# Shaping a minibinder for a DUF2087 domain

One leucine stands out on this target: it sits on a helix, and hydrophobic side chains from two binder helices gather around it. The target is a DUF2087 domain-containing protein from Luteipulveratus mongoliensis, possibly just one domain of it, and the binder is a 90-residue minibinder.

Target sequence: MPAVPTVLGMSTTTPTDPTEPRKRLVVLHLIAQELTPGERYTQVEVDSRIRGLHPDVAALRRQLVDEGFVERRAGEYWRADDSAPPMAS

Starting binder: PEESYLRIFLRVIFRRYRRRDDDEFTERRFSRLFGPYMEEMGLTEDDLLRLLRLLRKKANRAPRDSRFYRIFKRMFRVFRPYFRAVRRRR

Modelled complex:
Amino acid sequence: MPAVPTVLGMSTTTPTDPTEPRKRLVVLHLIAQELTPGERYTQVEVDSRIRGLHPDVAALRRQLVDEGFVERRAGEYWRADDSAPPMAS
Amino acid sequence: PEESYLRIFLRVIFRRYRRRDDDEFTERRFSRLFGPYMEEMGLTEDDLLRLLRLLRKKANRAPRDSRFYRIFKRMFRVFRPYFRAVRRRR
Repeated sequence: MPAVPTVLGMSTTTPTDPTEPRKRLVVLHLIAQELTPGERYTQVEVDSRIRGLHPDVAALRRQLVDEGFVERRAGEYWRADDSAPPMAS
Repeated sequence: PEESYLRIFLRVIFRRYRRRDDDEFTERRFSRLFGPYMEEMGLTEDDLLRLLRLLRKKANRAPRDSRFYRIFKRMFRVFRPYFRAVRRRR
């Protein structure tokens, strides 16, 4: 039996809101604000700060790093310098 | 089931309130903290209606005499002027 379609290649045809990728990036940016600028965190500390916002906390953490809102090196995480909130009017 | 980013957005707002005293949740503070993100998301009228429906669902599940019910009522009031501003820009 072939493997069930996975994240890797098969999104069943989702009725995707064309603005969903934009919303995703903005929401990830907002979530990064749960970390204090200038502070270093372990993986457990990051997960504690973002837990409860998404059912898969590891996926959320990976997205924050992949999109560049959070940086990671040698087991430490911190907010990227350019993750400041967008300009308020 | 896939999570809507509008639902996650509301969770961040609500969690911010849970960690802070209720009296810091004002329209001015909301606009300062979350307004730029709402502008950047490019929320449509349909998005705002969806947010209001999600808020109503949460309020309906909260005990009427709870702190959480009062928070949801305040969030309704905060979103109304934003909704009007989006409609005026169209």

The structures are models, and every gain, loss or tie in binding comes from computation, not experiment.

The leucine is target L30, which forms a hydrophobic strip with V26 and V27. Target R22 and K23 lie at one end and E34 at the other, with loops carrying L53 and P86 on the flanks. Each mutant is built on, and compared with, the best design so far, called the template.

## 1. R11D and Y37H

Binder R11, in helix 1, lies against target L53 and hydrogen-bonds to its backbone. Y37, in helix 2, covers target V26, H29, L30, P85 and P86. Computed binding goes down, and the starting design remains the template. D11 only grazes the target, while H37 keeps just V26 and L30. Both side chains cover less surface, so either could be responsible.

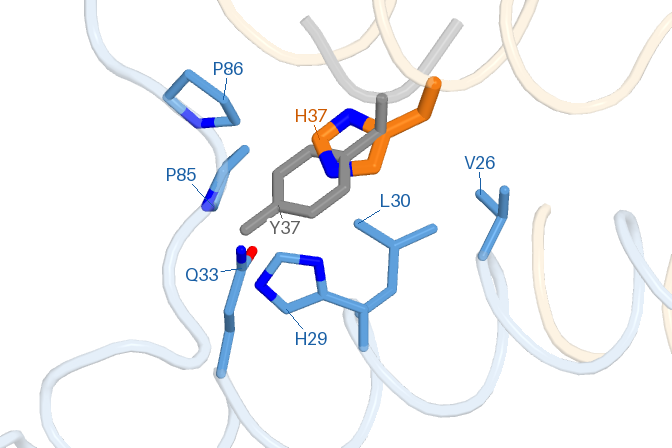
Y37H near target V26, H29, L30, Q33, P85 and P86, with the old side chain gray, the new one orange and target residues blue. Each close-up shows one of several predicted models, with close polar atoms joined by dashes; the text goes by what most predictions agree on, which may be fewer bonds.

## 2. Y37F and L43N

The first replacement removes the hydroxyl from the broadly packed Y37; the second alters a binder loop leucine that brushes target K23. Computed binding goes down sharply. The mutant cannot be placed on the target with confidence, so there are no reliable contacts to explain the loss.

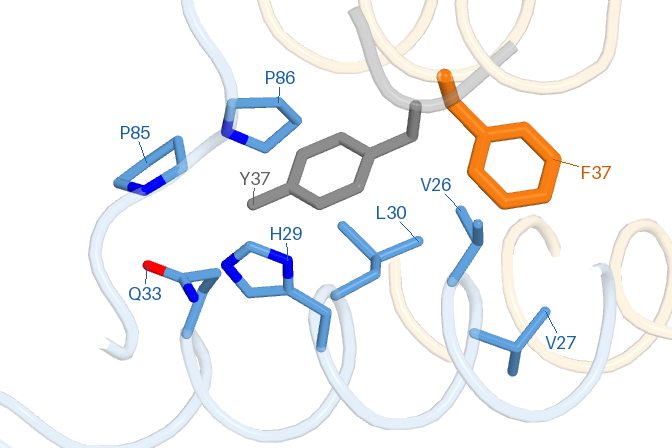
Y37F, with the mutant overlaid on the earlier pose, near target V26, V27, H29, L30, Q33, P85 and P86.

## 3. P1S and G42E

Binder P1 has no lasting contact with the target, and G42, in a loop, only skims target R22. Computed binding goes up, and this mutant becomes the template. S1 also stays clear, while E42 rests against R22. An acidic side chain beside an arginine is the likelier source of the gain, though it is not tested alone.

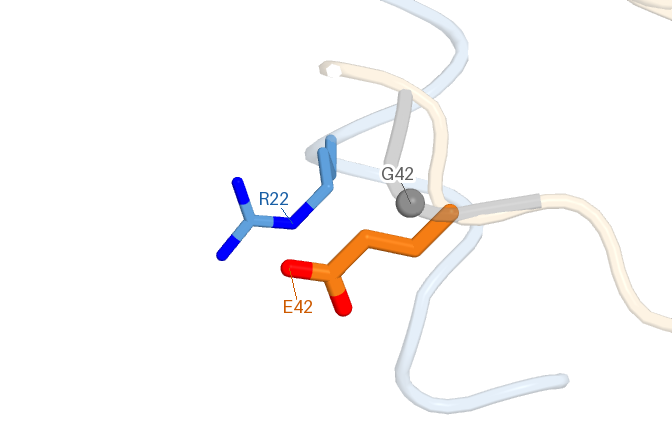
G42E beside target R22.

## 4. R16G and F34W

Binder R16 forms a salt bridge with target E34, and binder F34 leans on target L30. Computed binding holds about level, so the template stays. G16 loses the bridge, and W34 still meets L30. The bridge may be dispensable, unless the larger ring compensates for it.

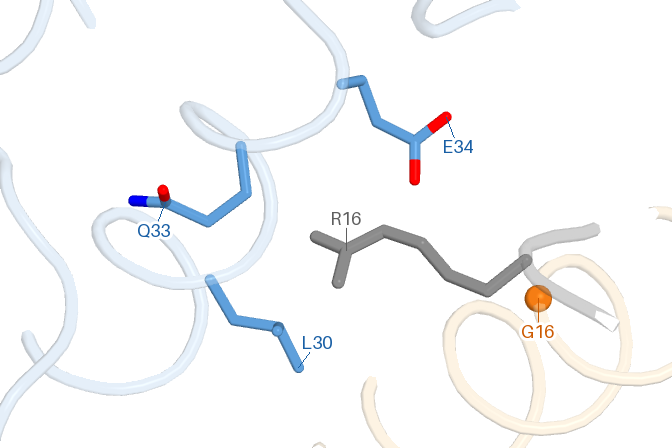
R16G near target L30, Q33 and E34.

## 5. P36L and E40D

Both binder residues are in helix 2 and touch target P86; E40 also reaches target V26. Computed binding goes down steeply. L36 loses contact, and D40 keeps V26 and makes a backbone hydrogen bond to target R22 but leaves P86. Binder Y37 and F34 shed contacts too, suggesting that helix 2 sits less snugly.

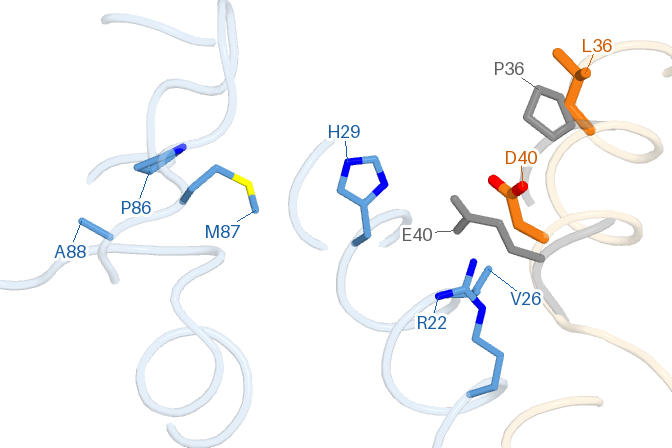
E40D and P36L near target R22, V26, H29, P86, M87 and A88.

## 6. R11F and E42D

Binder R11 holds target L53 by packing and a backbone hydrogen bond, while E42 lies along target R22. The result is a large drop in computed binding. F11 packs against L53 without the bond, and D42 forms a salt bridge with R22. Binder E2 also ends up near target D17 and E20, where like charges may repel. The new bridge evidently does not outweigh the costs.

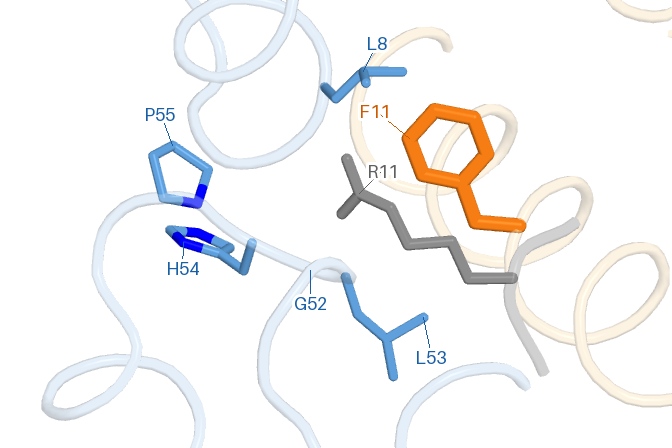
R11F near target L8, G52, L53, H54 and P55.

## 7. E3W and D47W

Binder E3 touches target H54 and P55. D47, in helix 3, pairs with target K23 but sits near the like-charged target D17. Computed binding goes far down. The binder shifts, with W3 meeting target H54, L60 and Q63 and W47 lying on K23. Losing the salt bridge, along with the hold of binder P36 and Y37 on target P86, may cost more than the rings add.

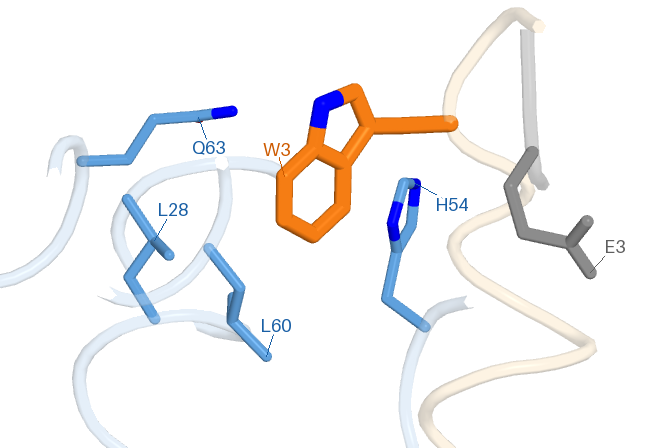
E3W, with the old binder overlaid on the new pose, near target L28, H54, L60 and Q63.

## 8. I8Y and V12F

In helix 1, binder I8 contacts target V27 and H54, and V12 contacts target L30 and L53. With both made aromatic, computed binding goes down. Y8 trades V27 for target P55, F12 adds target I31 and E34, and binder R11 loses its hydrogen bond. The rings may be too bulky together for close seating of this helix.

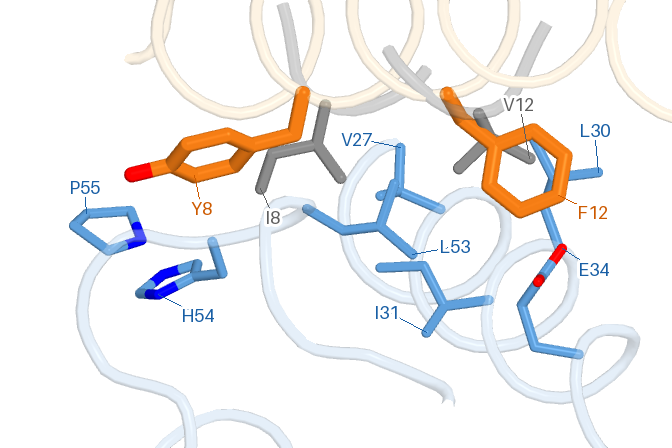
V12F and I8Y among target V27, L30, I31, E34, L53, H54 and P55.

## 9. R16A and D47H

Each original residue forms a salt bridge, binder R16 with target E34 and binder D47 with target K23. Down goes computed binding, by a wide margin. Neither new side chain keeps a contact, and the binder moves, giving up packing on target P86 and R22. Since mutant 4 tolerates losing R16, suspicion falls mainly on D47H.

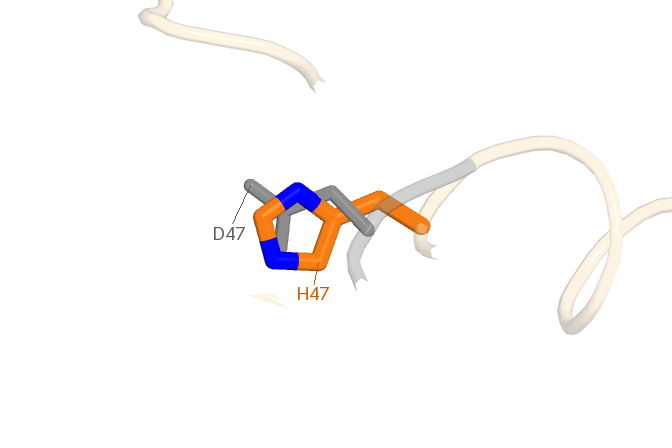
D47H, with the old binder overlaid on the new pose and no target residue near enough to draw.

## 10. E3F and M41L

Binder E3 sits by target H54 and P55, and M41, in helix 2, lies across target K23 and V26. Computed binding goes down. F3 makes no stable contact; L41 keeps both partners, but binder P36 and Y37 leave target P86. A branched leucine may fit less easily than a flexible methionine, though E3F could also contribute.

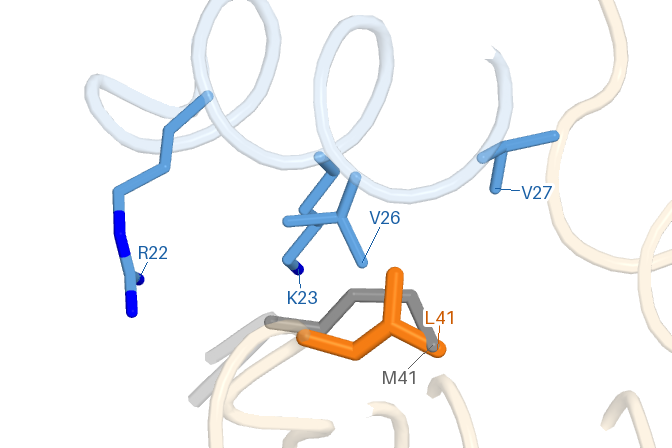
M41L near target R22, K23, V26 and V27.

## 11. F9Y and R15V

Binder F9 rests on target L30. R15 packs against target L53 and hydrogen-bonds to the backbone of target R49 and R51. Computed binding goes down heavily. Y9 keeps L30 and adds target V27, whereas V15 scarcely reaches L53, and packing on target P86 is lost. Arginine suits the exposed carbonyls at a helix end, and valine cannot bond to them, which plausibly explains much of the loss.

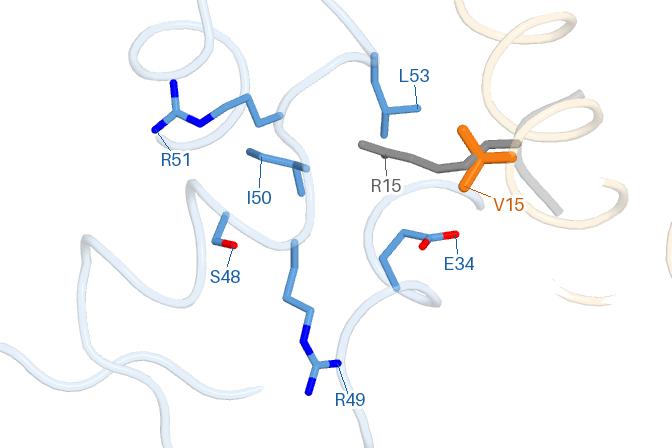
R15V near target E34, S48, R49, I50, R51 and L53.

## 12. F34Y and D47E

These conservative replacements alter binder F34, on target L30, and D47, paired with target K23. Computed binding goes down. Both contacts survive, and E47 avoids target D17, but binder Y5 loses target V27 and helix 2 loses target P86. Keeping the charge pair is apparently not enough when packing slips elsewhere.

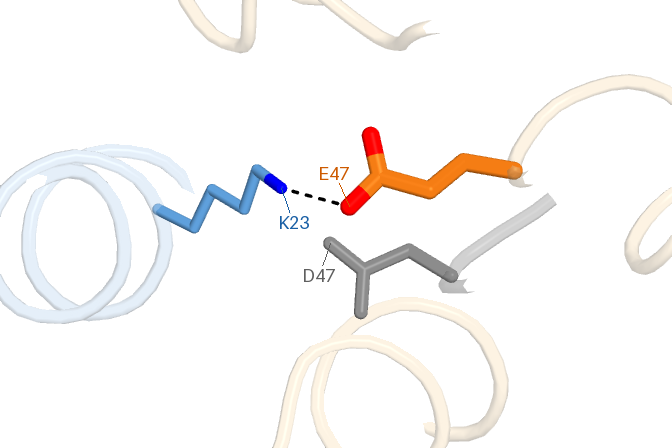
D47E beside target K23.

## 13. R11K and E40L

Binder R11 bonds to the backbone of target L53, and E40 touches target V26 and P86. For this pair, computed binding goes down. K11 bonds to target G52 instead, still packing on L53. L40 keeps V26 and reaches target P85 and M87, but binder positions 36, 37 and 40 all lose P86, a possible reason for the decline.

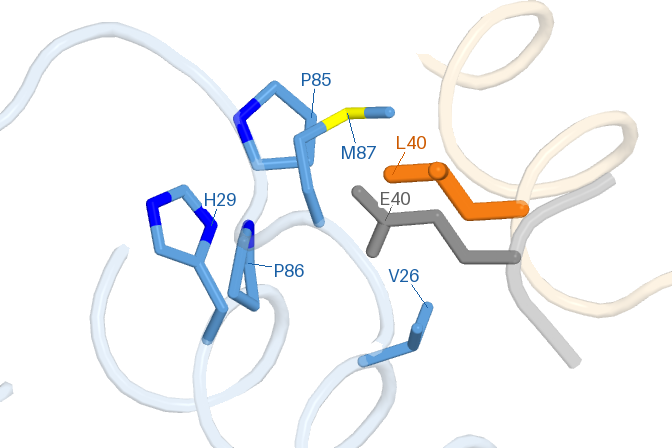
E40L near target V26, H29, P85, P86 and M87.

## 14. R11L and R16A

Two binder arginines go: R11, on target L53, and R16, paired with target E34. Computed binding goes down a long way. L11 keeps the packing but not the hydrogen bond, and A16 touches nothing steadily. Mutant 4 points to R11L as the likelier cause, although the contacts cannot separate the lost bond from an awkward fit.

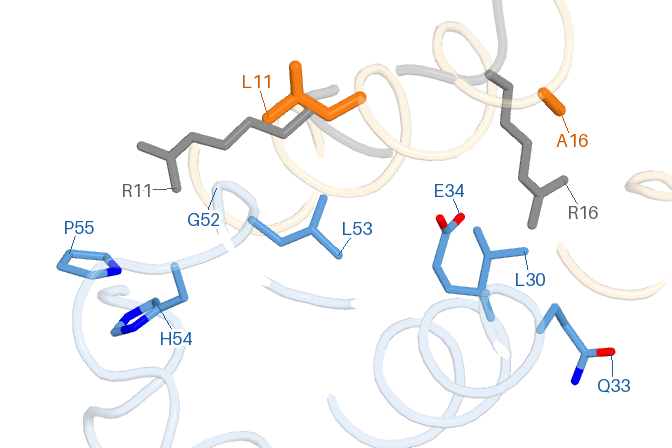
R11L and R16A near target L30, Q33, E34, G52, L53, H54 and P55.

## 15. E3F and M41Y

The template has E3 against target H54 and P55, and M41 against target K23 and V26. Here computed binding goes down greatly. F3 again loses contact, while Y41 retains both partners. Mutant 10 shares E3F and loses less, so tyrosine seems to suit position 41 less than leucine, perhaps because of its bulk.

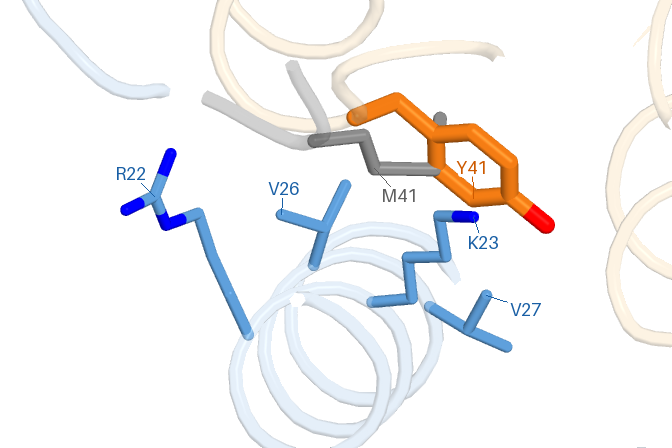
M41Y near target R22, K23, V26 and V27.

## 16. I8Y and R16I

Binder I8 spans target V27 and H54, and R16 pairs with target E34. Computed binding goes down. I16 exchanges the salt bridge for packing on target L30, and Y8 again leaves V27 for target P55. Both mutants carrying I8Y lose ground, suggesting that a compact aliphatic side chain fits better there.

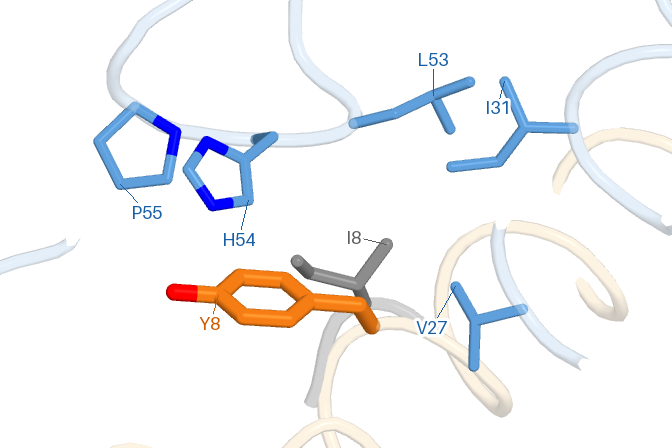
I8Y near target V27, I31, L53, H54 and P55.

## 17. E3Y and V12L

Binder E3 meets target H54 and P55, while V12 sits between target L30 and L53. Computed binding is essentially unchanged, and the template is kept. Y3 retains H54, and L12 adds target I31 and E34. Helix 2 loses packing on target P86, so gains and losses may cancel.

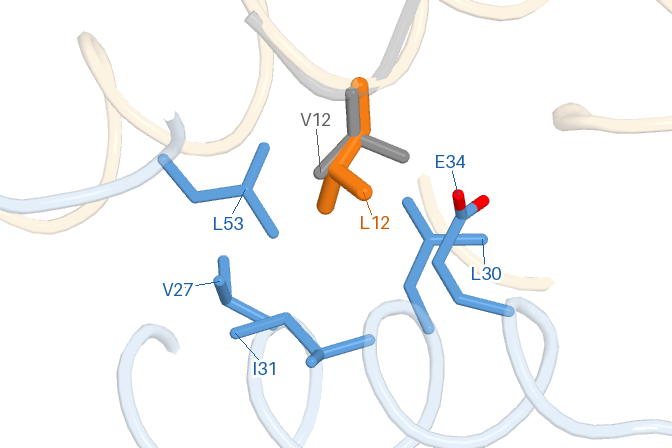
V12L among target V27, L30, I31, E34 and L53.

## 18. Y5T and R16A

Binder Y5 lies over target K23, R24 and V27, and R16 bridges to target E34. Computed binding goes up, making this the new template. T5 keeps K23 and V27 and hydrogen-bonds to target E20, while A16 makes no lasting contact. Binder F9 now reaches V27, and L43 reaches K23. The smaller threonine may let the binder settle closer; R16A, also present in two poor mutants, is a less likely driver.

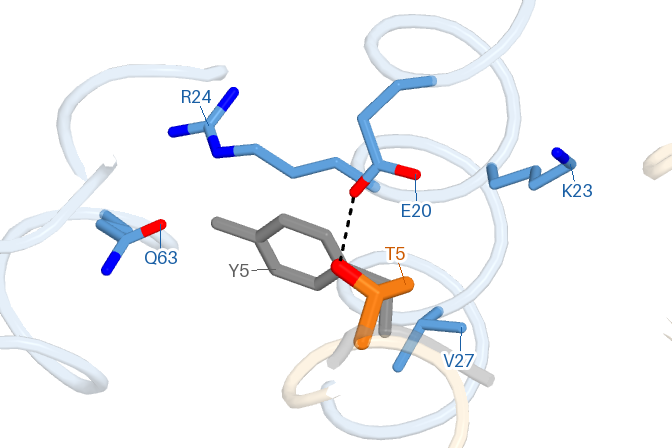
Y5T near target E20, K23, R24, V27 and Q63.

## 19. E2M and R11A

Binder E2 has no stable contact, and R11 packs on target L53 and bonds to its backbone. Computed binding goes up, and both replacements are kept. M2 lies against target D17, E20 and K23, A11 still touches L53, and binder M41 gains target V27. Methionine probably helps by offering neutral packing beside acidic residues. The R11 hydrogen bond is evidently not essential here, so its loss alone may not explain the earlier drops.

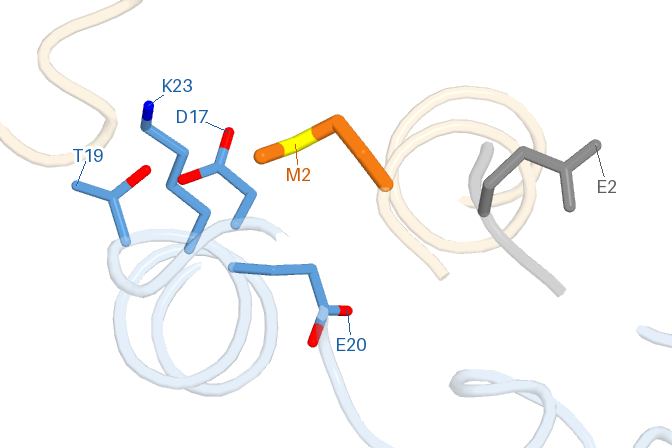
E2M, with the old binder overlaid on the new pose, near target D17, T19, E20 and K23.

## What this target wants

Mutant 19 is the best design, carrying P1S, E2M, Y5T, R11A, R16A and G42E. Its computed binding is far above that of the start, and its interface is predicted with confidence.

Final binder: SMESTLRIFLAVIFRAYRRRDDDEFTERRFSRLFGPYMEEMELTEDDLLRLLRLLRKKANRAPRDSRFYRIFKRMFRVFRPYFRAVRRRR

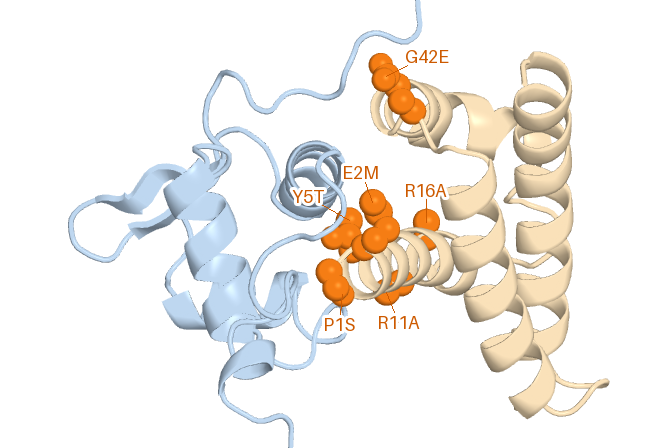
The final complex, with the target pale blue, the binder pale orange and side chains that differ from the start as orange spheres.

The predictions favor a hydrophobic core over target V26, V27, L30 and L53: aliphatic side chains at binder positions 8 and 12, aromatic rings at 9 and 34, and flexible methionine at 41. Binder P36 and Y37 extend this surface to target P86, a contact that many poorer mutants lose.

Around the core, the models favor arginine at binder position 15, bonding to the backbone of target R49 and R51 and, with binder R19, pairing with target E34. Binder E42 and D47 complement target R22 and K23, and E40 lies on target V26. Near target D17 and E20, the best design uses neutral methionine at 2 and small, polar threonine at 5, while alanine suffices at 11 and 16.

The predictions argue against tyrosine at binder positions 8 and 41, large hydrophobic side chains at 11, and replacing R15, Y37 or D47. Because every replacement is tested with a partner, these preferences for single positions remain inferences.